# Binding a helical face of adenylate kinase

A phenylalanine lies amid a helical patch on this adenylate kinase from candidate phyla bacteria, with methionine and leucine to one side and polar side chains to the other. All structures here are computed, and every change in binding comes from how a structure prediction model rates that variant's interface, not from measurement.

Target sequence: MRIILIGAPGSGKSVVSAALTKSLNIPAISIGQKLRELAKSNGSEDAKAARQALNTGELVPDELAVRLLKEELERVKPPKGFILDGLPRTFSEARLIEGMFPVNRVFHLKVSPSIAFQRLMLRGRSDDVPSRIQRRIDIYQENIGEILSFYRSRGLLVEADASSDIQSAAREVMSKLQ

Starting minibinder, 69 residues: SLEEIEEQMRRLKELIRKKSEEFPGNEEIQRIARSLAKFDPRQISPGSPALREFYKYVYRFYQAVRRAQ

Here is the predicted structure of the unmutated complex.
Amino acid sequence: MRIILIGAPGSGKSVVSAALTKSLNIPAISIGQKLRELAKSNGSEDAKAARQALNTGELVPDELAVRLLKEELERVKPPKGFILDGLPRTFSEARLIEGMFPVNRVFHLKVSPSIAFQRLMLRGRSDDVPSRIQRRIDIYQENIGEILSFYRSRGLLVEADASSDIQSAAREVMSKLQ
Amino acid sequence: SLEEIEEQMRRLKELIRKKSEEFPGNEEIQRIARSLAKFDPRQISPGSPALREFYKYVYRFYQAVRRAQ
Repeated sequence: MRIILIGAPGSGKSVVSAALTKSLNIPAISIGQKLRELAKSNGSEDAKAARQALNTGELVPDELAVRLLKEELERVKPPKGFILDGLPRTFSEARLIEGMFPVNRVFHLKVSPSIAFQRLMLRGRSDDVPSRIQRRIDIYQENIGEILSFYRSRGLLVEADASSDIQSAAREVMSKLQ
Repeated sequence: SLEEIEEQMRRLKELIRKKSEEFPGNEEIQRIARSLAKFDPRQISPGSPALREFYKYVYRFYQAVRRAQ
């Protein structure tokens, strides 16, 4: 079972991912987490690119994001599938993922930009200053339409409301697995 | 923590006040800035509706500034 979680920054993807991993007994792969880990390492051009993206709210290049996914899949070798969070972020990345493995389901966690912004401000991570939060939400909004259309056209897209509260969104996703 | 939230709110209120001075004739920006100025950092606790309302106004201010640029 290979599941993609799509949602704006602050939509609650990590909470939903944890619920899915527990229920399905499959690992989660968070590209955002891998980027933050890479940004803390020393010496590589990839680490520098990850740090710059986190500082500005911009996306790392598609090839870096896809390389991190490939490396993690090789390391974990998940026999029953996985939950993917943080990729695709662009239509180009959605096409690249289609060439790598079959996707069984895509959950779109719907959240208003205002609520996403509020949640990220409350979270208080070092990269959660207003300008970076807004830039990340903007990039998501700029790219999400084509990604959703792509997965909808393939009959893979399932939507869940994440605006009211994240635990309700997790329950809705779990109810829609079947 | 409460102290970190208080400090963040104070910093945001001051940044927003200064930024609003760049748009003196923009009624929407001035109205939002005045609303933000009324929030008292000492009266807001983590997870409170007032804190969420404050961040909602910060978001609205950012949107209004973007429309004006």

The binder docks mainly through helix 3. Its Y55, V58 and Y59 cover the target's stretch from P113 to L122, including that phenylalanine, F117. Its Y62, Q63 and R66 face the target's P130 to D138, and L12 reaches P130 from helix 1. Each step makes one or two replacements in the binder and is compared with the baseline, the best design so far.

## Helix 3 across F117 and Q134

The first step pairs R60E with Q63S, and predicted affinity rises. Position 60 has no steady target contact either way, while S63 keeps the hydrogen bond to the target's Q134 and also packs against it. Elsewhere, binder Q8 engages M121 and Y55 reaches F117, though L51 leaves L122. Neither replacement can be credited alone, and both enter the baseline.

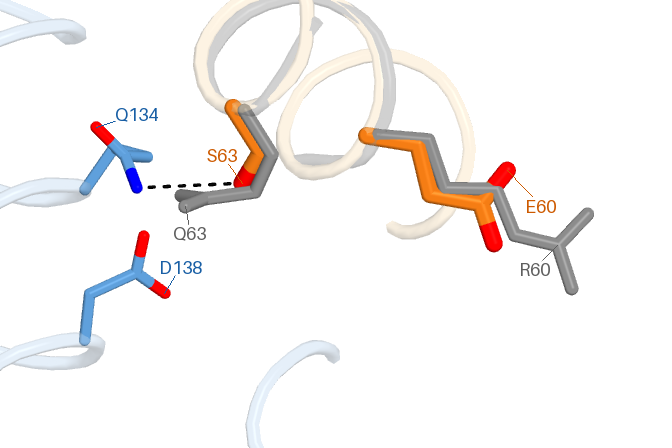
Q63S and R60E near the target's Q134 and D138, with the old binder laid onto the new pose, old side chains in gray, new ones in orange and target residues in blue. Dashes in these pictures mark polar contacts in a single prediction; some don't hold up in repeat predictions, and the text doesn't count them.

V58F with R66Q is computed to be strongly unfavorable, and the model finds no reliable docking. In the baseline, V58 rests on F117, while R66 hydrogen-bonds to the target's Q134 and S131 backbone. A phenyl ring may crowd F117, or glutamine may serve the polar patch poorly; the step cannot separate these.

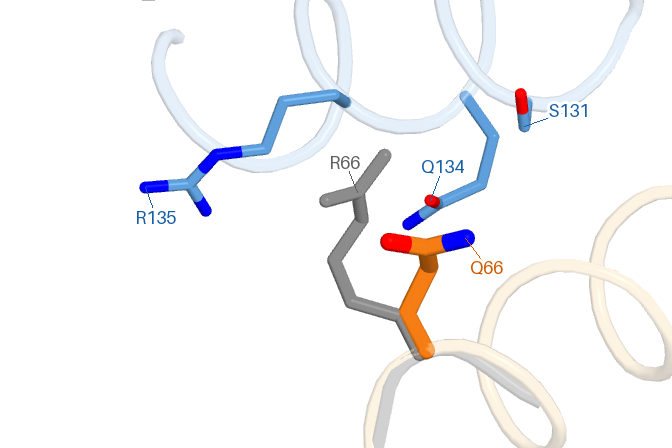
R66Q beside the target's S131, Q134 and R135, with the variant laid onto the earlier pose.

Y59F underperforms in silico. The ring still packs against the target's P113, F117, Q134 and I137, and adds S114, but it has no hydroxyl to bond with D138. That hydrogen bond is the likely loss.

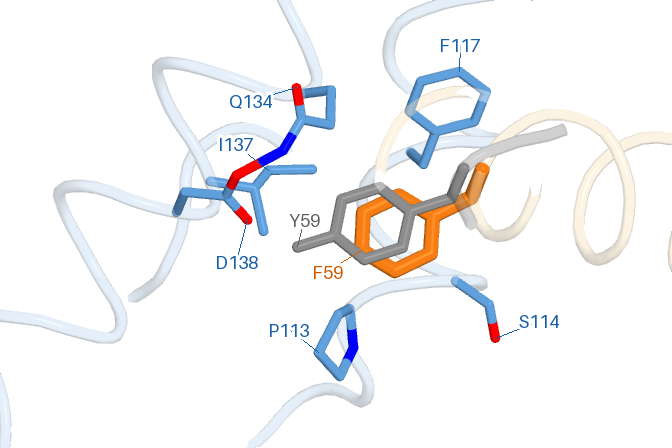
Y59F among the target's P113, S114, F117, Q134, I137 and D138.

L12I together with Y59W is predicted to destabilize the complex. I12 keeps the target's M121 and adds P130, and W59 covers the same surface as F59, again without the D138 bond. Extra bulk apparently cannot substitute for the hydroxyl, although L12I and losses at binder Q8, Y55 and K56 cloud that reading.

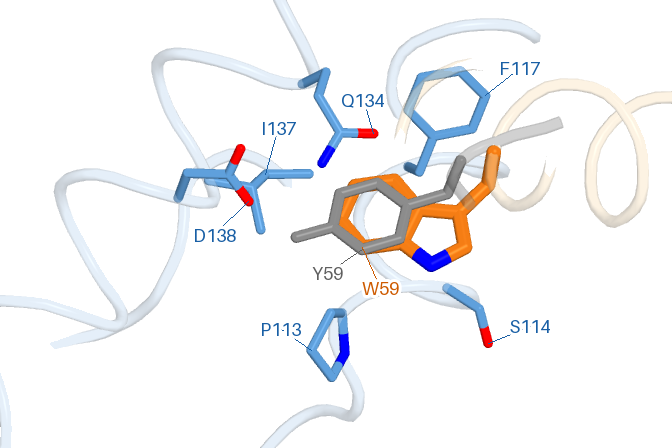
Y59W against the target's P113, F117, I137 and D138.

## The Q118 side and the P130 shelf

R52D makes the design more likely to bind, by the model. Arginine lay against the target's I115; the shorter aspartate hydrogen-bonds to Q118, and binder I5 gains contact with L122. A carboxylate suits a glutamine amide, which plausibly explains the gain. D52 is carried forward.

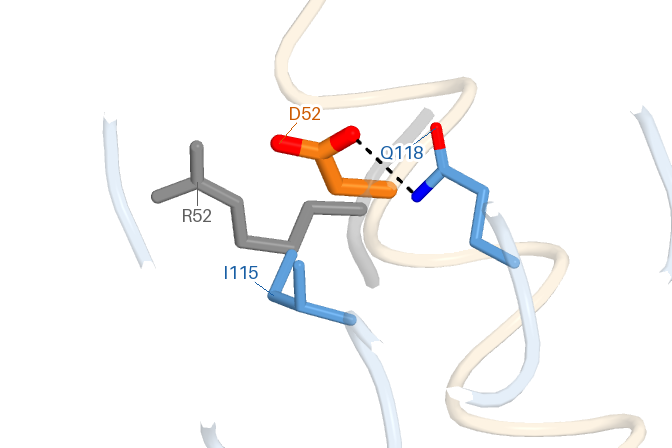
R52D near the target's I115 and Q118.

With Y55F, predicted affinity falls. Both rings pack against the target's F117, Q118, M121 and L122, so the local contacts do not explain it. The visible change is in helix 1, where I5 loses L122 and Q8 loses its packing on M121.

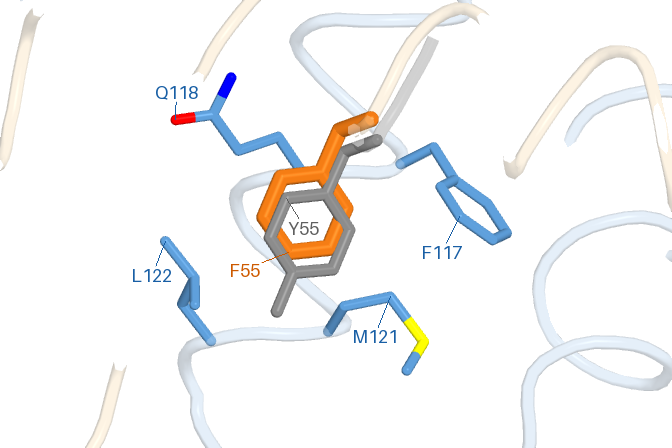
Y55F against the target's F117, Q118, M121 and L122.

Y62D is predicted to destabilize the complex severely, leaving no dependable pose. The tyrosine lies across the target's P130, S131 and Q134. A short, charged side chain presumably cannot cover that shelf as a flat ring does.

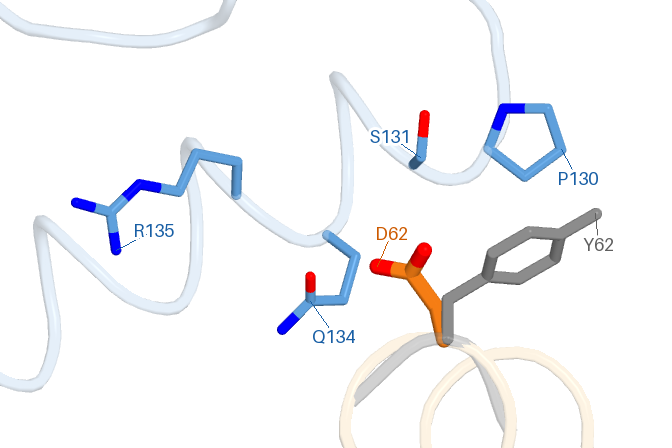
Y62D near the target's P130, S131, Q134 and R135, with the variant laid onto the earlier pose.

## Helix 1 and its neighbors around M121 and L122

The pair E4R and E22R outperforms the baseline in silico, and both are retained. E4 had no steady partner, whereas R4 donates a hydrogen bond to the target's L122 backbone near the end of a helix, where carbonyls are often available. Position 22 makes no lasting contact before or after. R4 is the more obvious explanation, but the two also shift the binder's charge and are not tested apart.

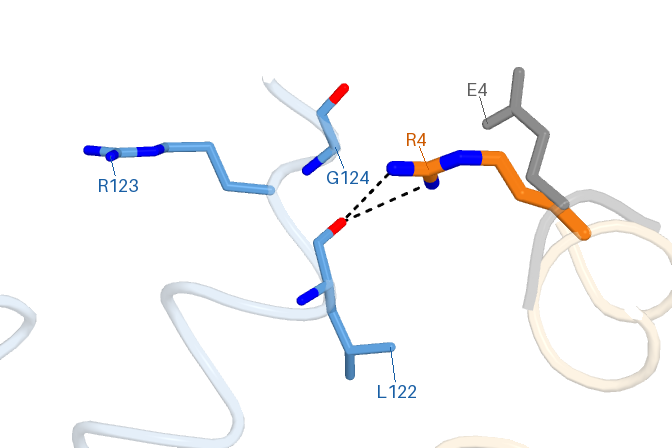
E4R beside the target's L122, R123 and G124.

Combining Q8V with R66D sharply lowers predicted affinity, and no convincing complex emerges. Q8 packs against the target's M121 and hydrogen-bonds to its backbone, a bond the valine side chain cannot make. At the far end, R66 bonds to S131 and Q134, despite sitting near the like charge of R135. With both ends altered, the cause is ambiguous.

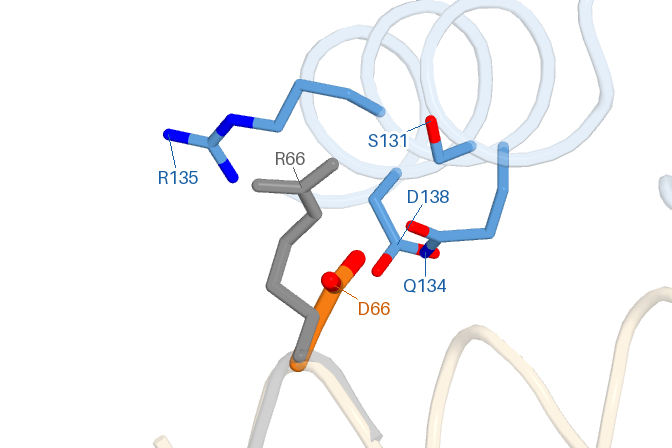
R66D near the target's S131, Q134, R135 and D138, with the variant laid onto the earlier pose.

I5V with Y55F is computed to be highly unfavorable. V5 actually packs against the target's L122, which I5 only grazes here, and F55 keeps the tyrosine's partners. However, binder Q8 shifts its packing from M121 to L122, and R66 loses its bond to S131. The binder may be seated differently, though these changes hardly account for so large a drop.

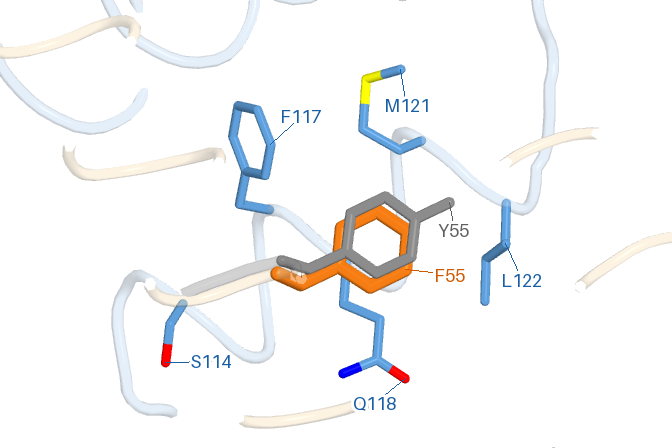
Y55F among the target's S114, F117, Q118, M121 and L122.

Y55F alone, now on the baseline containing R4, is less likely to bind, by the model. The ring's contacts are preserved, and Q8 again stops packing against the target's M121. This milder decline suggests that I5V added to the previous one.

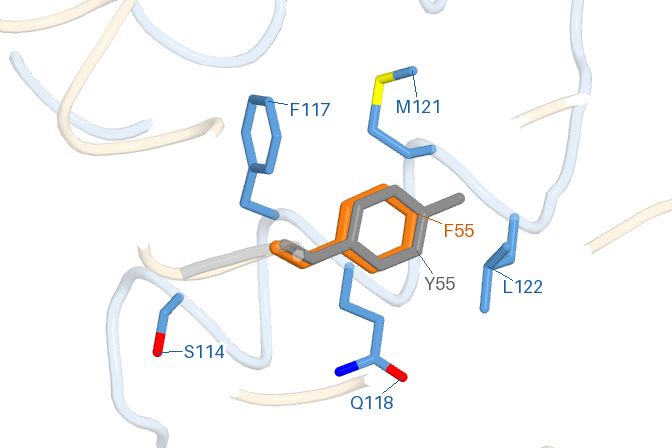
Y55F beside the target's F117, Q118, M121 and L122.

L51I underperforms in silico. Leucine and isoleucine both just brush the target's Q118, so the contacts offer no explanation. Branching close to the backbone may suit this helical position less well.

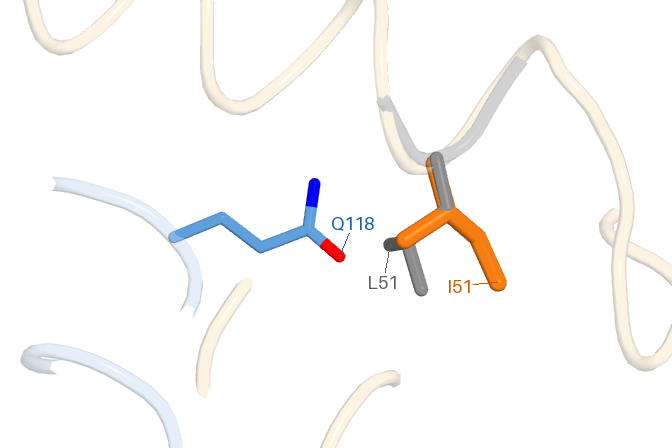
L51I next to the target's Q118.

## The polar patch and the aromatic center

For D52E with Y59H, predicted affinity falls steeply, and the model cannot place the binder with confidence. Glutamate lengthens the side chain that bonds to the target's Q118, and histidine shortens the one that spans P113, F117 and I137 to reach D138. Either could upset the hydrogen-bond geometry.

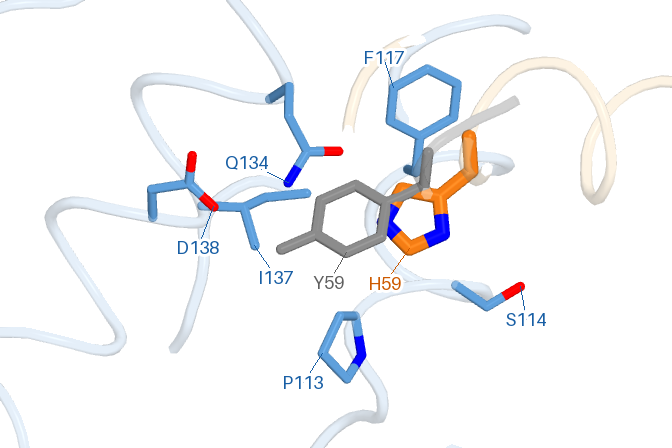
Y59H with the target's P113, F117, I137 and D138.

Y59F plus S63F is far less likely to bind, by the model, and yields no trustworthy pose. The pair removes the hydroxyls that bond to the target's D138 and Q134. Y59F alone cost less on an earlier baseline, so a bulky ring at 63 probably compounds the damage.

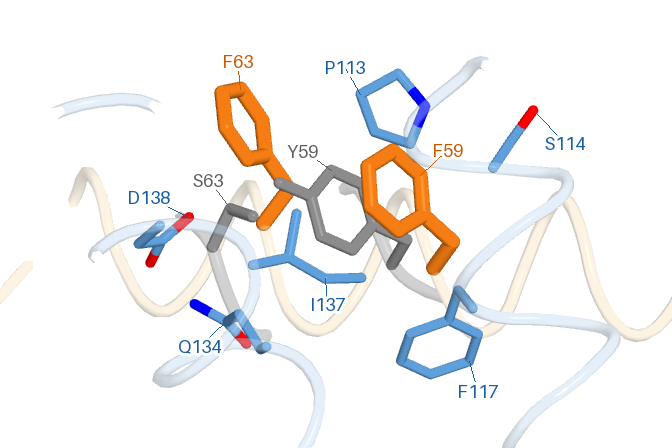
Y59F and S63F facing the target's F117, Q134, I137 and D138.

Y55F with R66D is predicted to stabilize the complex, and both join the baseline. F55 keeps the same packing partners. D66 gives up the bond to the target's S131 but holds Q134 and forms a salt bridge with R135, replacing a likely repulsion, albeit near the negative D138. Binder S63 switches its hydrogen bond from Q134 to D138, and Y59 now also packs against D138.

Because Y55F alone underperforms on the same baseline, R66D makes the difference here. That also casts suspicion on Q8V in the earlier pairing, although D66 might depend on having F55.

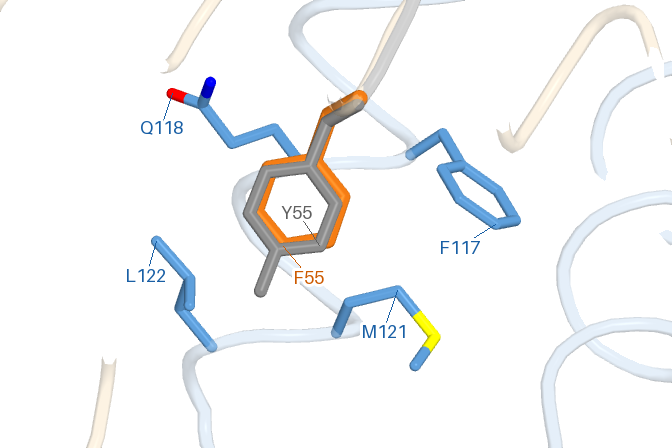
Y55F packed against the target's F117, Q118, M121 and L122.

Y59R with D66Y is computed to be very unfavorable, with no credible docking. Arginine could in principle pair with the target's D138, but it sacrifices the ring's broad packing, while tyrosine at 66 cannot form the R135 salt bridge. Either loss could be responsible.

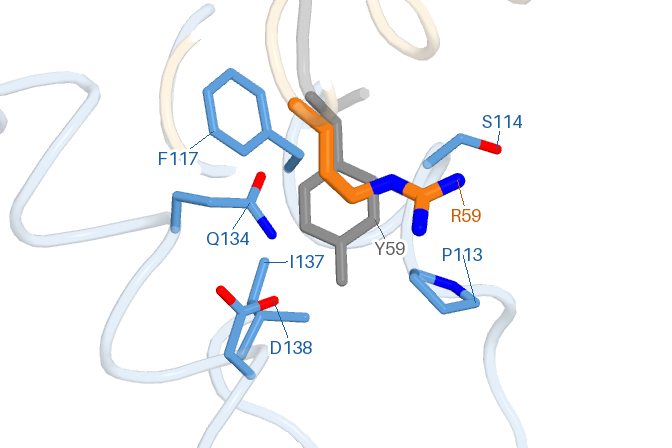
Y59R facing the target's P113, F117, I137 and D138.

V58A raises predicted affinity and is kept. Alanine only skims the target's F117, where valine packed against it. Binder I5 and Q8 now pack against L122, while Q8 loses its bond to the M121 backbone. Less bulk may let the helices settle better, which would fit the poor result of the pair containing V58F.

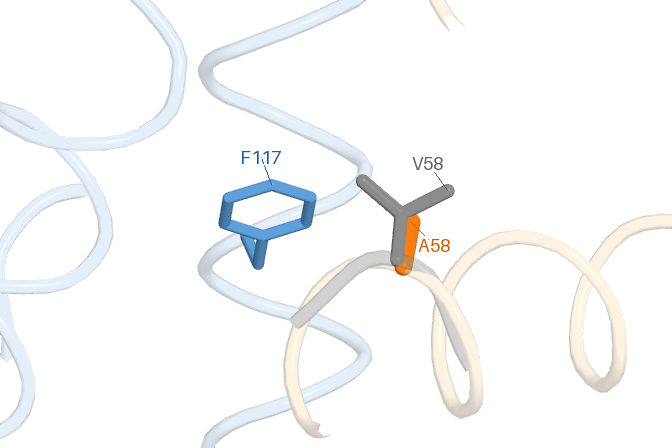
V58A beside the target's F117.

## The interface as a whole

This last baseline is the best design of the run. It carries E4R, E22R, R52D, Y55F, V58A, R60E, Q63S and R66D, has a confidently modelled interface, and far outperforms the start in silico.

Final sequence: SLERIEEQMRRLKELIRKKSERFPGNEEIQRIARSLAKFDPRQISPGSPALDEFFKYAYEFYSAVDRAQ

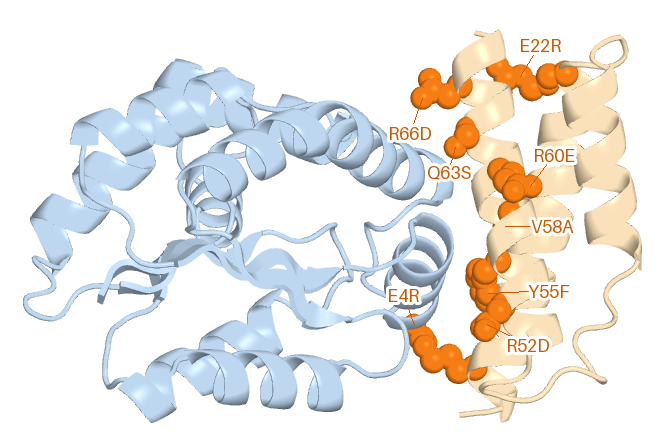
The final complex, with the target in pale blue, the binder in pale orange and side chains that differ from the start as orange spheres.

The predictions favor an aromatic center on the binder's helix 3. Position 55 lays a ring over the target's F117, M121 and L122, with phenylalanine favored only alongside D66. Y59 combines broad packing with a hydroxyl for D138, Y62 covers P130, and a small residue at 58 appears to leave F117 room.

Around that center, they favor short polar side chains on the binder: D52 for the target's Q118, S63 for Q134 or D138, and D66 for R135. Helix 1 covers the M121 and L122 edge with I5, Q8 and L12, while R4 reaches the L122 backbone. The model argues against replacing Y59, putting aspartate at 62 or isoleucine at 51 and, less certainly because they come only in pairs, adding bulk at 58 or 63 or placing valine at 5 or 8.